# Reshaping a minibinder's interface with ribosomal protein bL25

The target is the large ribosomal subunit protein bL25 from Alphaproteobacteria.

Target sequence: MDIAMTIPATAKPSAGKTAAKAARKEGLVPAVIYGGAADPEMVAIDPRPIWKGLNERGFFAKVMALDVDGKQMNVLPRDVQFDRVTDQPIHVDFMRVNPDTIVKVRVPVDFVNEADSPGLKRGAVLNVVRHSVEVRCKAGEIPTKFDADLAGLQINDAVKYSMVQVSGNVTPTIVGRDFVIATVTAPSALKRQMMDQAAAAADGDGDAEGGDAEE

Starting minibinder: SELGRLMRKVRYEYGDPKLYELMKEYARKLRAAKGDKRRRFELMAEFIDESRRLNGRFDYPVTLEFFKLVYAE

All structures and effects described here are computed predictions, untested by experiment.

## The edges of the interface and the Phe82 patch

The first mutant changes binder lysine 9 to serine and lysine 37 to glutamate, and predicted binding is essentially unaffected. Position 9, in helix 1, makes no lasting target contact with either side chain. Lys37, in helix 3, forms a salt bridge with target Asp203 that glutamate gives up, so that bridge appears dispensable. The starting design remains the incumbent, the best design so far and the one on which the next mutant is built.

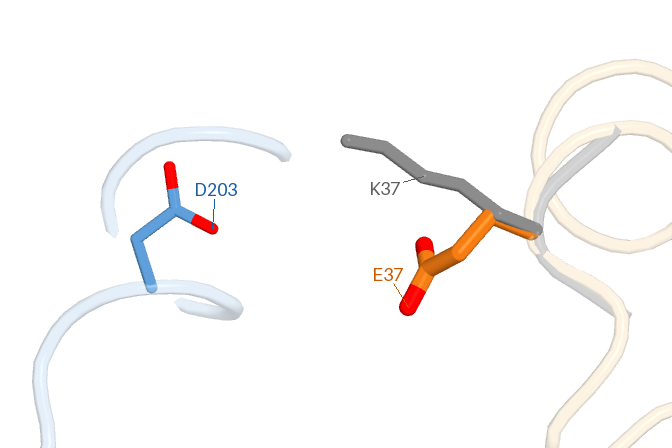
Lysine 37 to glutamate beside target Asp203, with the old side chain gray, the new one orange and the target residue blue. Throughout, dashed lines are the polar contacts of just the one model drawn; the description keeps to bonds found in a majority of the models.

By the model's reckoning, changing tyrosine 12 and tyrosine 71 both to glutamate gives a far weaker binder than the incumbent. Tyr12, in helix 1, rests against target Leu54 and Phe82, while Tyr71, in helix 4, lies on target Ala202. The mutant cannot be placed reliably on the target, so its contacts are unknown. Carboxylates probably suit these nonpolar surfaces poorly, though the pairing hides how much each substitution costs.

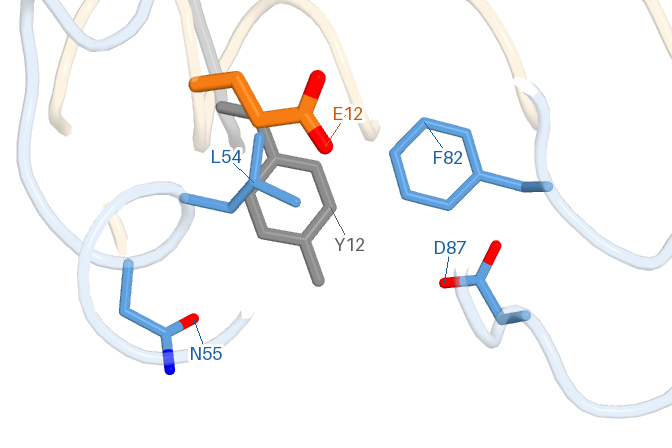
Tyrosine 12 to glutamate, with target Leu54, Asn55, Phe82 and Asp87.

With lysine 9 to methionine and tyrosine 71 to alanine introduced, predicted affinity holds steady, and the incumbent stays. Position 9 again has no regular partner, and Ala71 only grazes target Ala202. Removing a whole ring at so little cost suggests that position 71 does not need an aromatic residue.

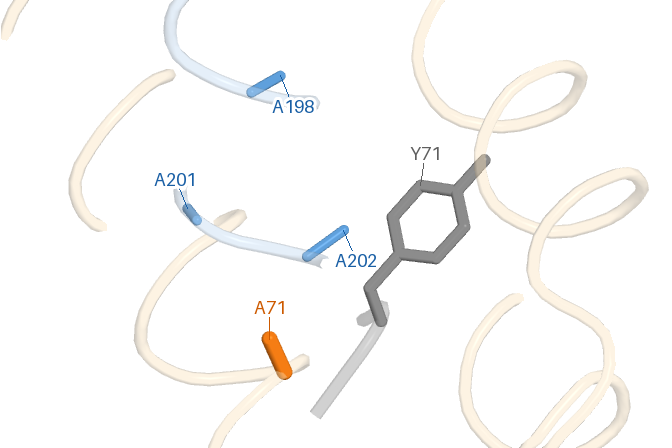
Tyrosine 71 to alanine, opposite target Ala198, Ala201 and Ala202.

## Along the target's Met194 helix

When tyrosine 60 changes to phenylalanine, predicted binding improves, and this mutant becomes the incumbent. Tyr60, in helix 4, contacts target Asn127, Leu190, Met194 and Gln197, with a hydrogen bond to the last. Phe60 loses that bond but still lies against Leu190, Met194 and Gln197, adds target Gln193, and hydrogen-bonds to Asn127 through its backbone. A hydroxyl must shed water to enter an interface, and here the plain ring may simply settle in more cheaply.

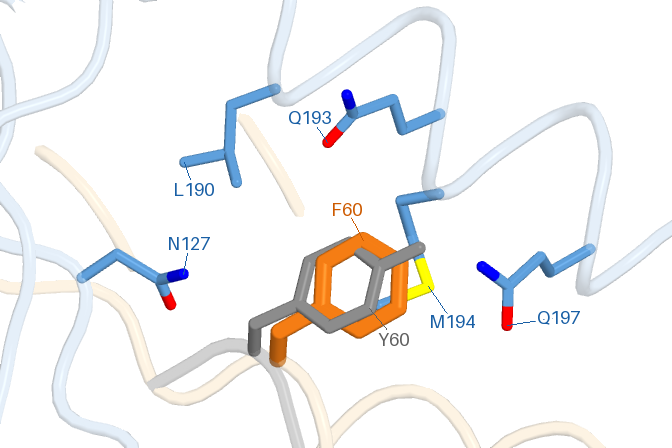
Tyrosine 60 to phenylalanine, among target Asn127, Leu190, Gln193, Met194 and Gln197.

The mutant carrying arginine 11 to histidine and phenylalanine 67 to tyrosine is modelled as a weaker binder and is set aside. In helix 1, Arg11 hydrogen-bonds to target Asn55, whereas His11 merely brushes it and Leu54. In helix 4, Phe67 touches target Met194 and Ala198, but Tyr67 keeps only Ala198. Binder Met44 also loses Ala198, and Phe60 its bond to Asn127. The added hydroxyl may unsettle a nonpolar cluster, but either substitution could be responsible.

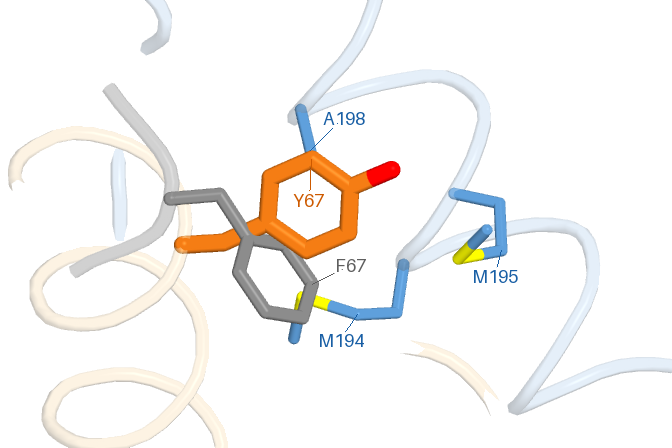
Phenylalanine 67 to tyrosine, beside target Met194, Met195 and Ala198.

With tyrosine 14 to glutamine and isoleucine 48 to aspartate in place, computed affinity falls steeply, and neither is kept. Tyr14, in helix 1, leans on target His131, and Ile48, in helix 3, nestles among target Lys191, Met194 and Met195. No dependable bound arrangement emerges for the mutant. Forcing a charge against two methionines is a plausible cause, although losing the tyrosine ring may contribute.

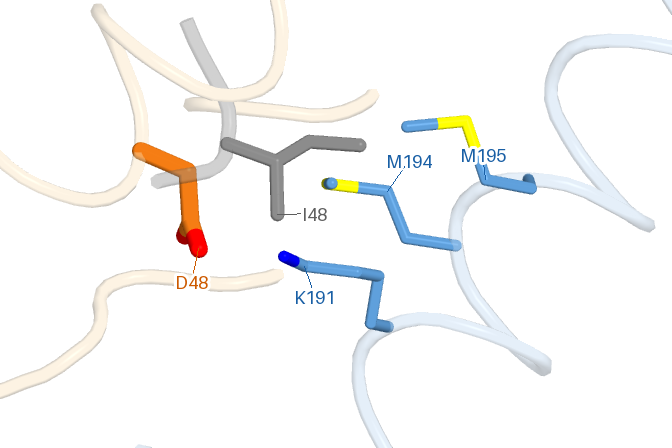
Isoleucine 48 to aspartate, with target Lys191, Met194 and Met195.

As for alanine 45 to glutamate, predicted binding is about the same, so the incumbent stands. Ala45, one turn from Ile48, touches target Met195. Glu45 retains that contact and also lies against target Lys191, without forming a salt bridge. This position probably has enough room to leave a carboxylate in water.

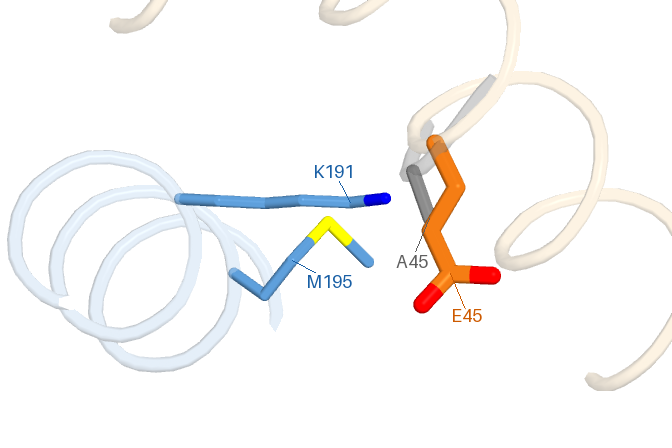
Alanine 45 to glutamate, next to target Lys191 and Met195.

## The binder's loops

The model rates the phenylalanine 58 to glutamine mutant a stronger binder, making it the incumbent. Position 58 lies in the loop between helices 3 and 4. Both residues form backbone-to-backbone hydrogen bonds with target Leu126 and Val128, and both touch target Leu190 and Met194. Nearby, binder Arg57 loses its contact with Val128 and a hydrogen bond to the backbone of target Phe111, and binder Leu64 parts from Met194. These contacts do not explain the gain.

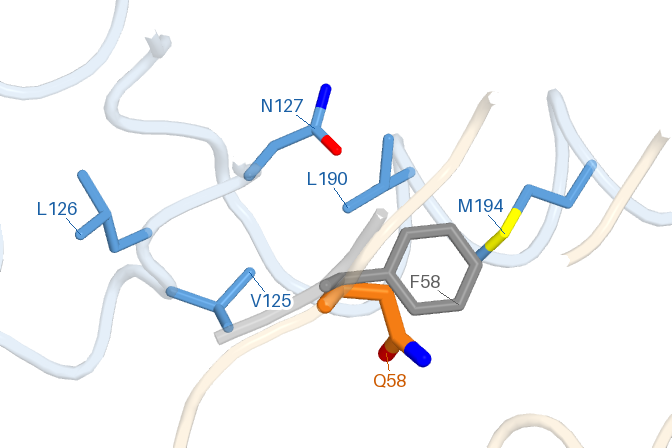
Phenylalanine 58 to glutamine, with target Val125, Leu126, Asn127, Leu190 and Met194.

With isoleucine 48 to valine and glutamine 58 to phenylalanine combined, predicted affinity stays level, and the incumbent keeps Ile48 and Gln58. The shorter Val48 holds target Lys191 and Met194 but no longer reaches Met195, while position 58 keeps its partners. Binder Leu64 and Phe67 gain contact with Met194, but binder Met44 loses Met195 and Tyr12 loses target Trp51. Gains and losses may cancel.

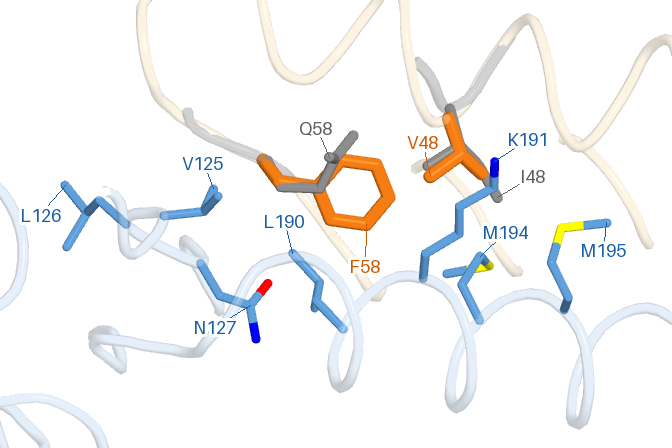
Glutamine 58 to phenylalanine and isoleucine 48 to valine, near target Leu126, Leu190, Lys191, Met194 and Met195.

In the case of lysine 34 to arginine, modelled binding is unaffected, and the substitution is not retained. Neither side chain at this loop position engages the target consistently. Binder Arg8 picks up a hydrogen bond to the backbone of target Asp83, with no evident benefit.

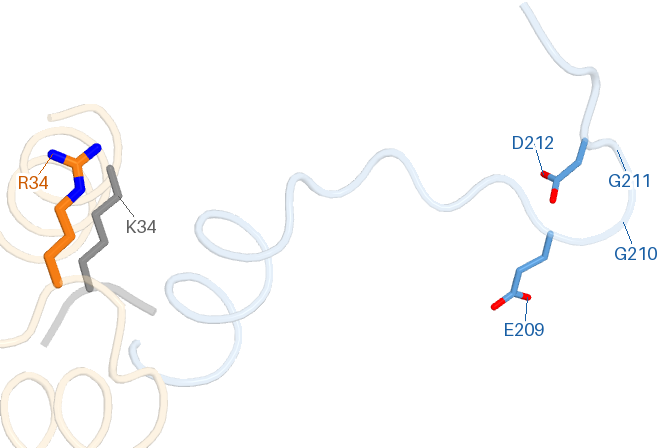
Lysine 34 to arginine, shown with target Glu209, Gly210, Gly211 and Asp212.

## Helix 1, position 58 and the end of helix 4

By the model's estimate, tyrosine 12 to phenylalanine gives a stronger binder, which becomes the incumbent. Both rings sit against target Trp51, Leu54 and Phe82, but the tyrosine's hydrogen bond to target Asp87 disappears. Binder Arg11 trades its bond to target Asn55 for a salt bridge with Asp87, and Arg8 gains hydrogen bonds to the backbone of target Asp83 and Arg84. Removing the hydroxyl may free Asp87 for a charged partner while leaving the hydrophobic patch covered.

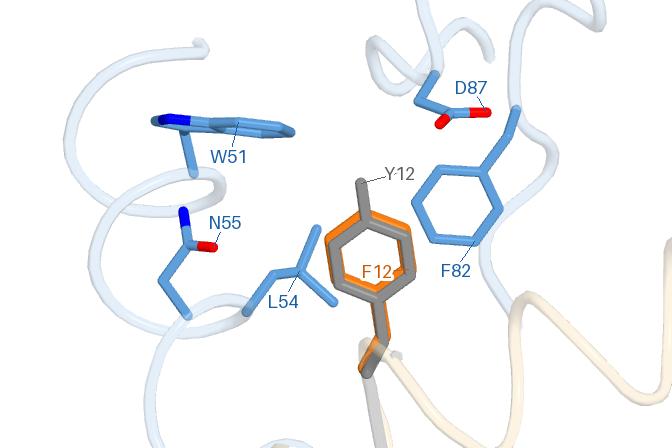
Tyrosine 12 to phenylalanine, among target Trp51, Leu54, Asn55, Phe82 and Asp87.

With glutamine 58 to phenylalanine introduced alone, predicted affinity falls, so Gln58 stays. Phe58 preserves the backbone bonds and side-chain contacts and adds target Asn127. Binder Phe67 regains target Met194, while Asp49 stops resting against target Lys191. The result agrees with the earlier preference for glutamine, though the contacts again offer no clear reason.

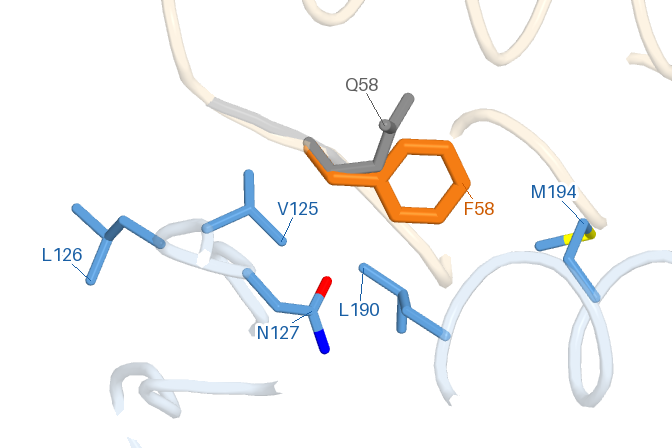
Glutamine 58 to phenylalanine, with target Val125, Leu126, Asn127, Leu190 and Met194.

On changing arginine 8 to histidine and tyrosine 71 to leucine, computed binding improves, and both pass into the incumbent. His8 stays against target Phe82, exchanges the arginine's salt bridge with Asp87 for a hydrogen bond, and drops the bonds to Asp83 and Arg84. Leu71 covers target Ala202 as tyrosine does. Binder Tyr20 now presses against Asp87, and binder Glu13 loses contact with the target's own Phe60. More compact side chains may fit these sites better, but neither substitution can be credited alone.

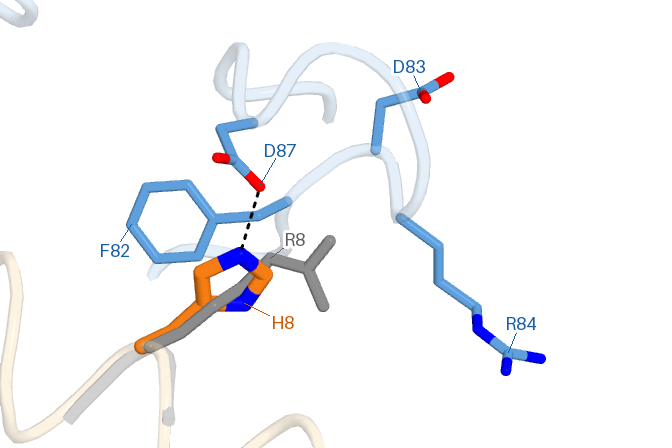
Arginine 8 to histidine, beside target Phe82, Asp83, Arg84 and Asp87.

## Around target Val125, Glu114 and Asp87

The arginine 52 to methionine mutant is predicted to bind more weakly than the incumbent and is set aside. Arg52, in helix 3, lies against target Val125 and Pro187. Met52 keeps Pro187 but leaves Val125 for Leu190 and Lys191. Binder Arg57 loses contact with target Phe111, while Arg5 gains a salt bridge with target Asp79. A looser hold on the strand residues Val125 and Phe111 may outweigh the additions.

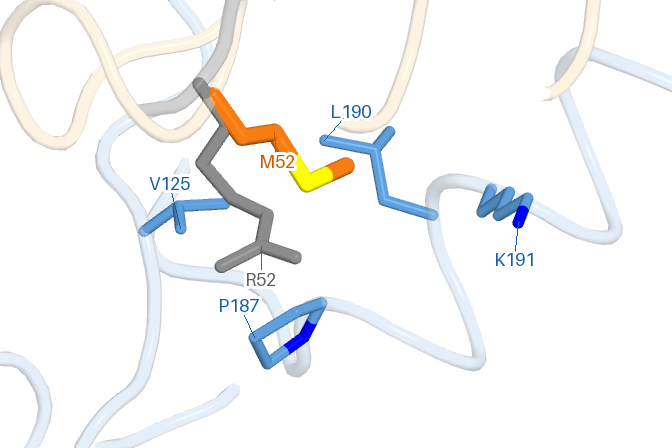
Arginine 52 to methionine, among target Val125, Pro187, Leu190 and Lys191.

With arginine 57 to serine and threonine 63 to phenylalanine, expected affinity drops, and the incumbent is unchanged. From the loop, Arg57 touches target Phe111 and Leu126 and forms a salt bridge with Glu114, whereas Ser57 keeps only Leu126. Position 63, in helix 4, contacts target Met194 either way, so the bulkier ring finds no new partner. Losing the arginine's reach and charge is a likely cost, though crowding at 63 cannot be excluded.

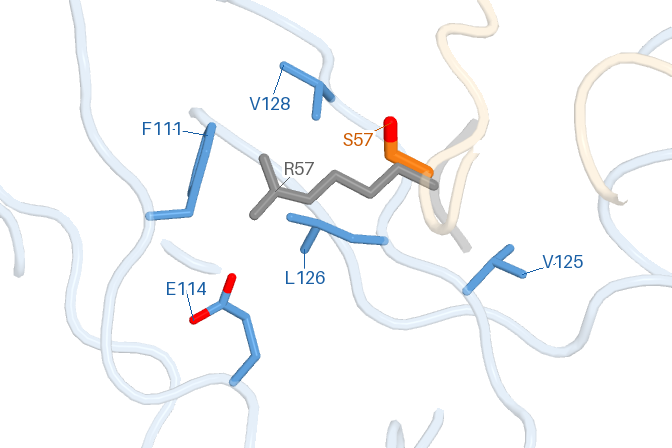
Arginine 57 to serine, with target Phe111, Glu114, Val125, Leu126 and Val128.

For arginine 11 to histidine on its own, predicted binding is about the same, and Arg11 is retained. His11 gives up the salt bridge with target Asp87 and has no stable partner, while binder Arg5 gains a bridge to target Asp79, perhaps in compensation. This hints that Tyr67 is the costly half of the earlier pair, although the surrounding design has since changed.

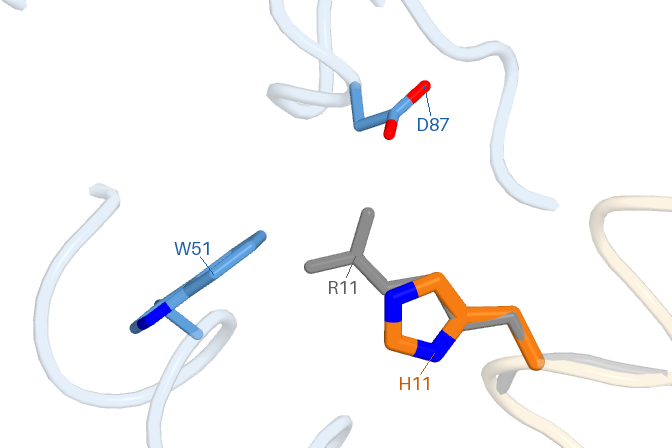
Arginine 11 to histidine, near target Trp51 and Asp87.

By the model's reckoning, arginine 52 to methionine together with glutamine 58 to phenylalanine makes a stronger binder, which replaces the incumbent. This time Met52 keeps both of the arginine's partners, target Val125 and Pro187, and adds Leu190. Phe58 maintains the backbone bonds and the contacts with target Leu190 and Met194, and binder Leu64 and Phe67 both regain Met194.

Each substitution alone lowers predicted affinity, so the benefit appears to belong to the pair. Both side chains meet Leu190, and they may form a continuous nonpolar surface there, whereas a mixed pair leaves a polar group beside a greasy one.

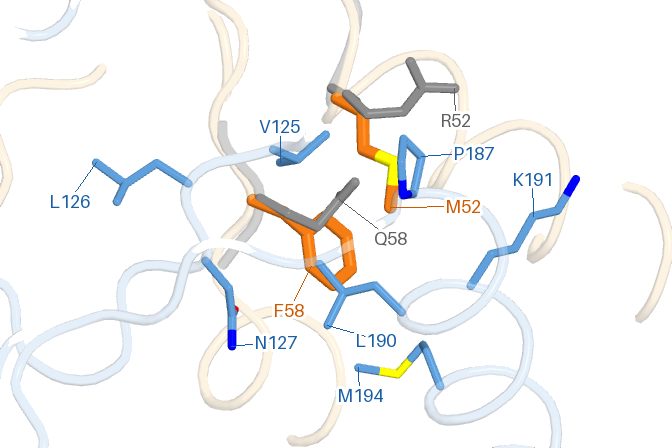
Glutamine 58 to phenylalanine and arginine 52 to methionine, near target Val125, Leu126, Pro187, Leu190 and Met194.

## What the bL25 surface asks of a binder

This last incumbent is the best design overall and is predicted to bind far better than the start. It carries arginine 8 to histidine, tyrosine 12 to phenylalanine, arginine 52 to methionine, tyrosine 60 to phenylalanine and tyrosine 71 to leucine, with position 58 back at its original phenylalanine.

Final design: SELGRLMHKVRFEYGDPKLYELMKEYARKLRAAKGDKRRRFELMAEFIDESMRLNGRFDFPVTLEFFKLVLAE

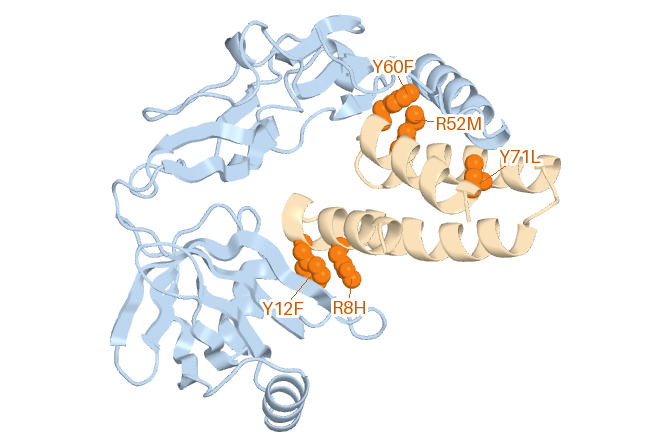
The whole final complex, with the target pale blue, the binder pale orange and the side chains that differ from the start as orange spheres.

The predictions favor a largely nonpolar face against the target helix bearing Met194 and Met195, supplied by binder Phe41, Met44, Ile48, Phe60, Leu64 and Phe67. At a second patch, binder Phe12 covers target Trp51, Leu54 and Phe82. Phenylalanine is preferred to tyrosine at both 12 and 60, even at the price of a hydrogen bond, and His8 and Leu71 are favored as a pair.

In the binder's loop, the favored designs keep the backbone of position 58 bonded to target Leu126 and Val128, and retain Arg57 near target Glu114. Positions 52 and 58 are best chosen together: methionine with phenylalanine ranks highest, followed by arginine with glutamine.

The predictions argue against mixing those pairs. With less certainty, since the evidence comes from double mutants, they also argue against acidic residues at 12 and 48, tyrosine at 67, and serine at 57 combined with phenylalanine at 63. The substitutions tried at binder positions 9, 34, 37 and 45 make little difference to predicted binding.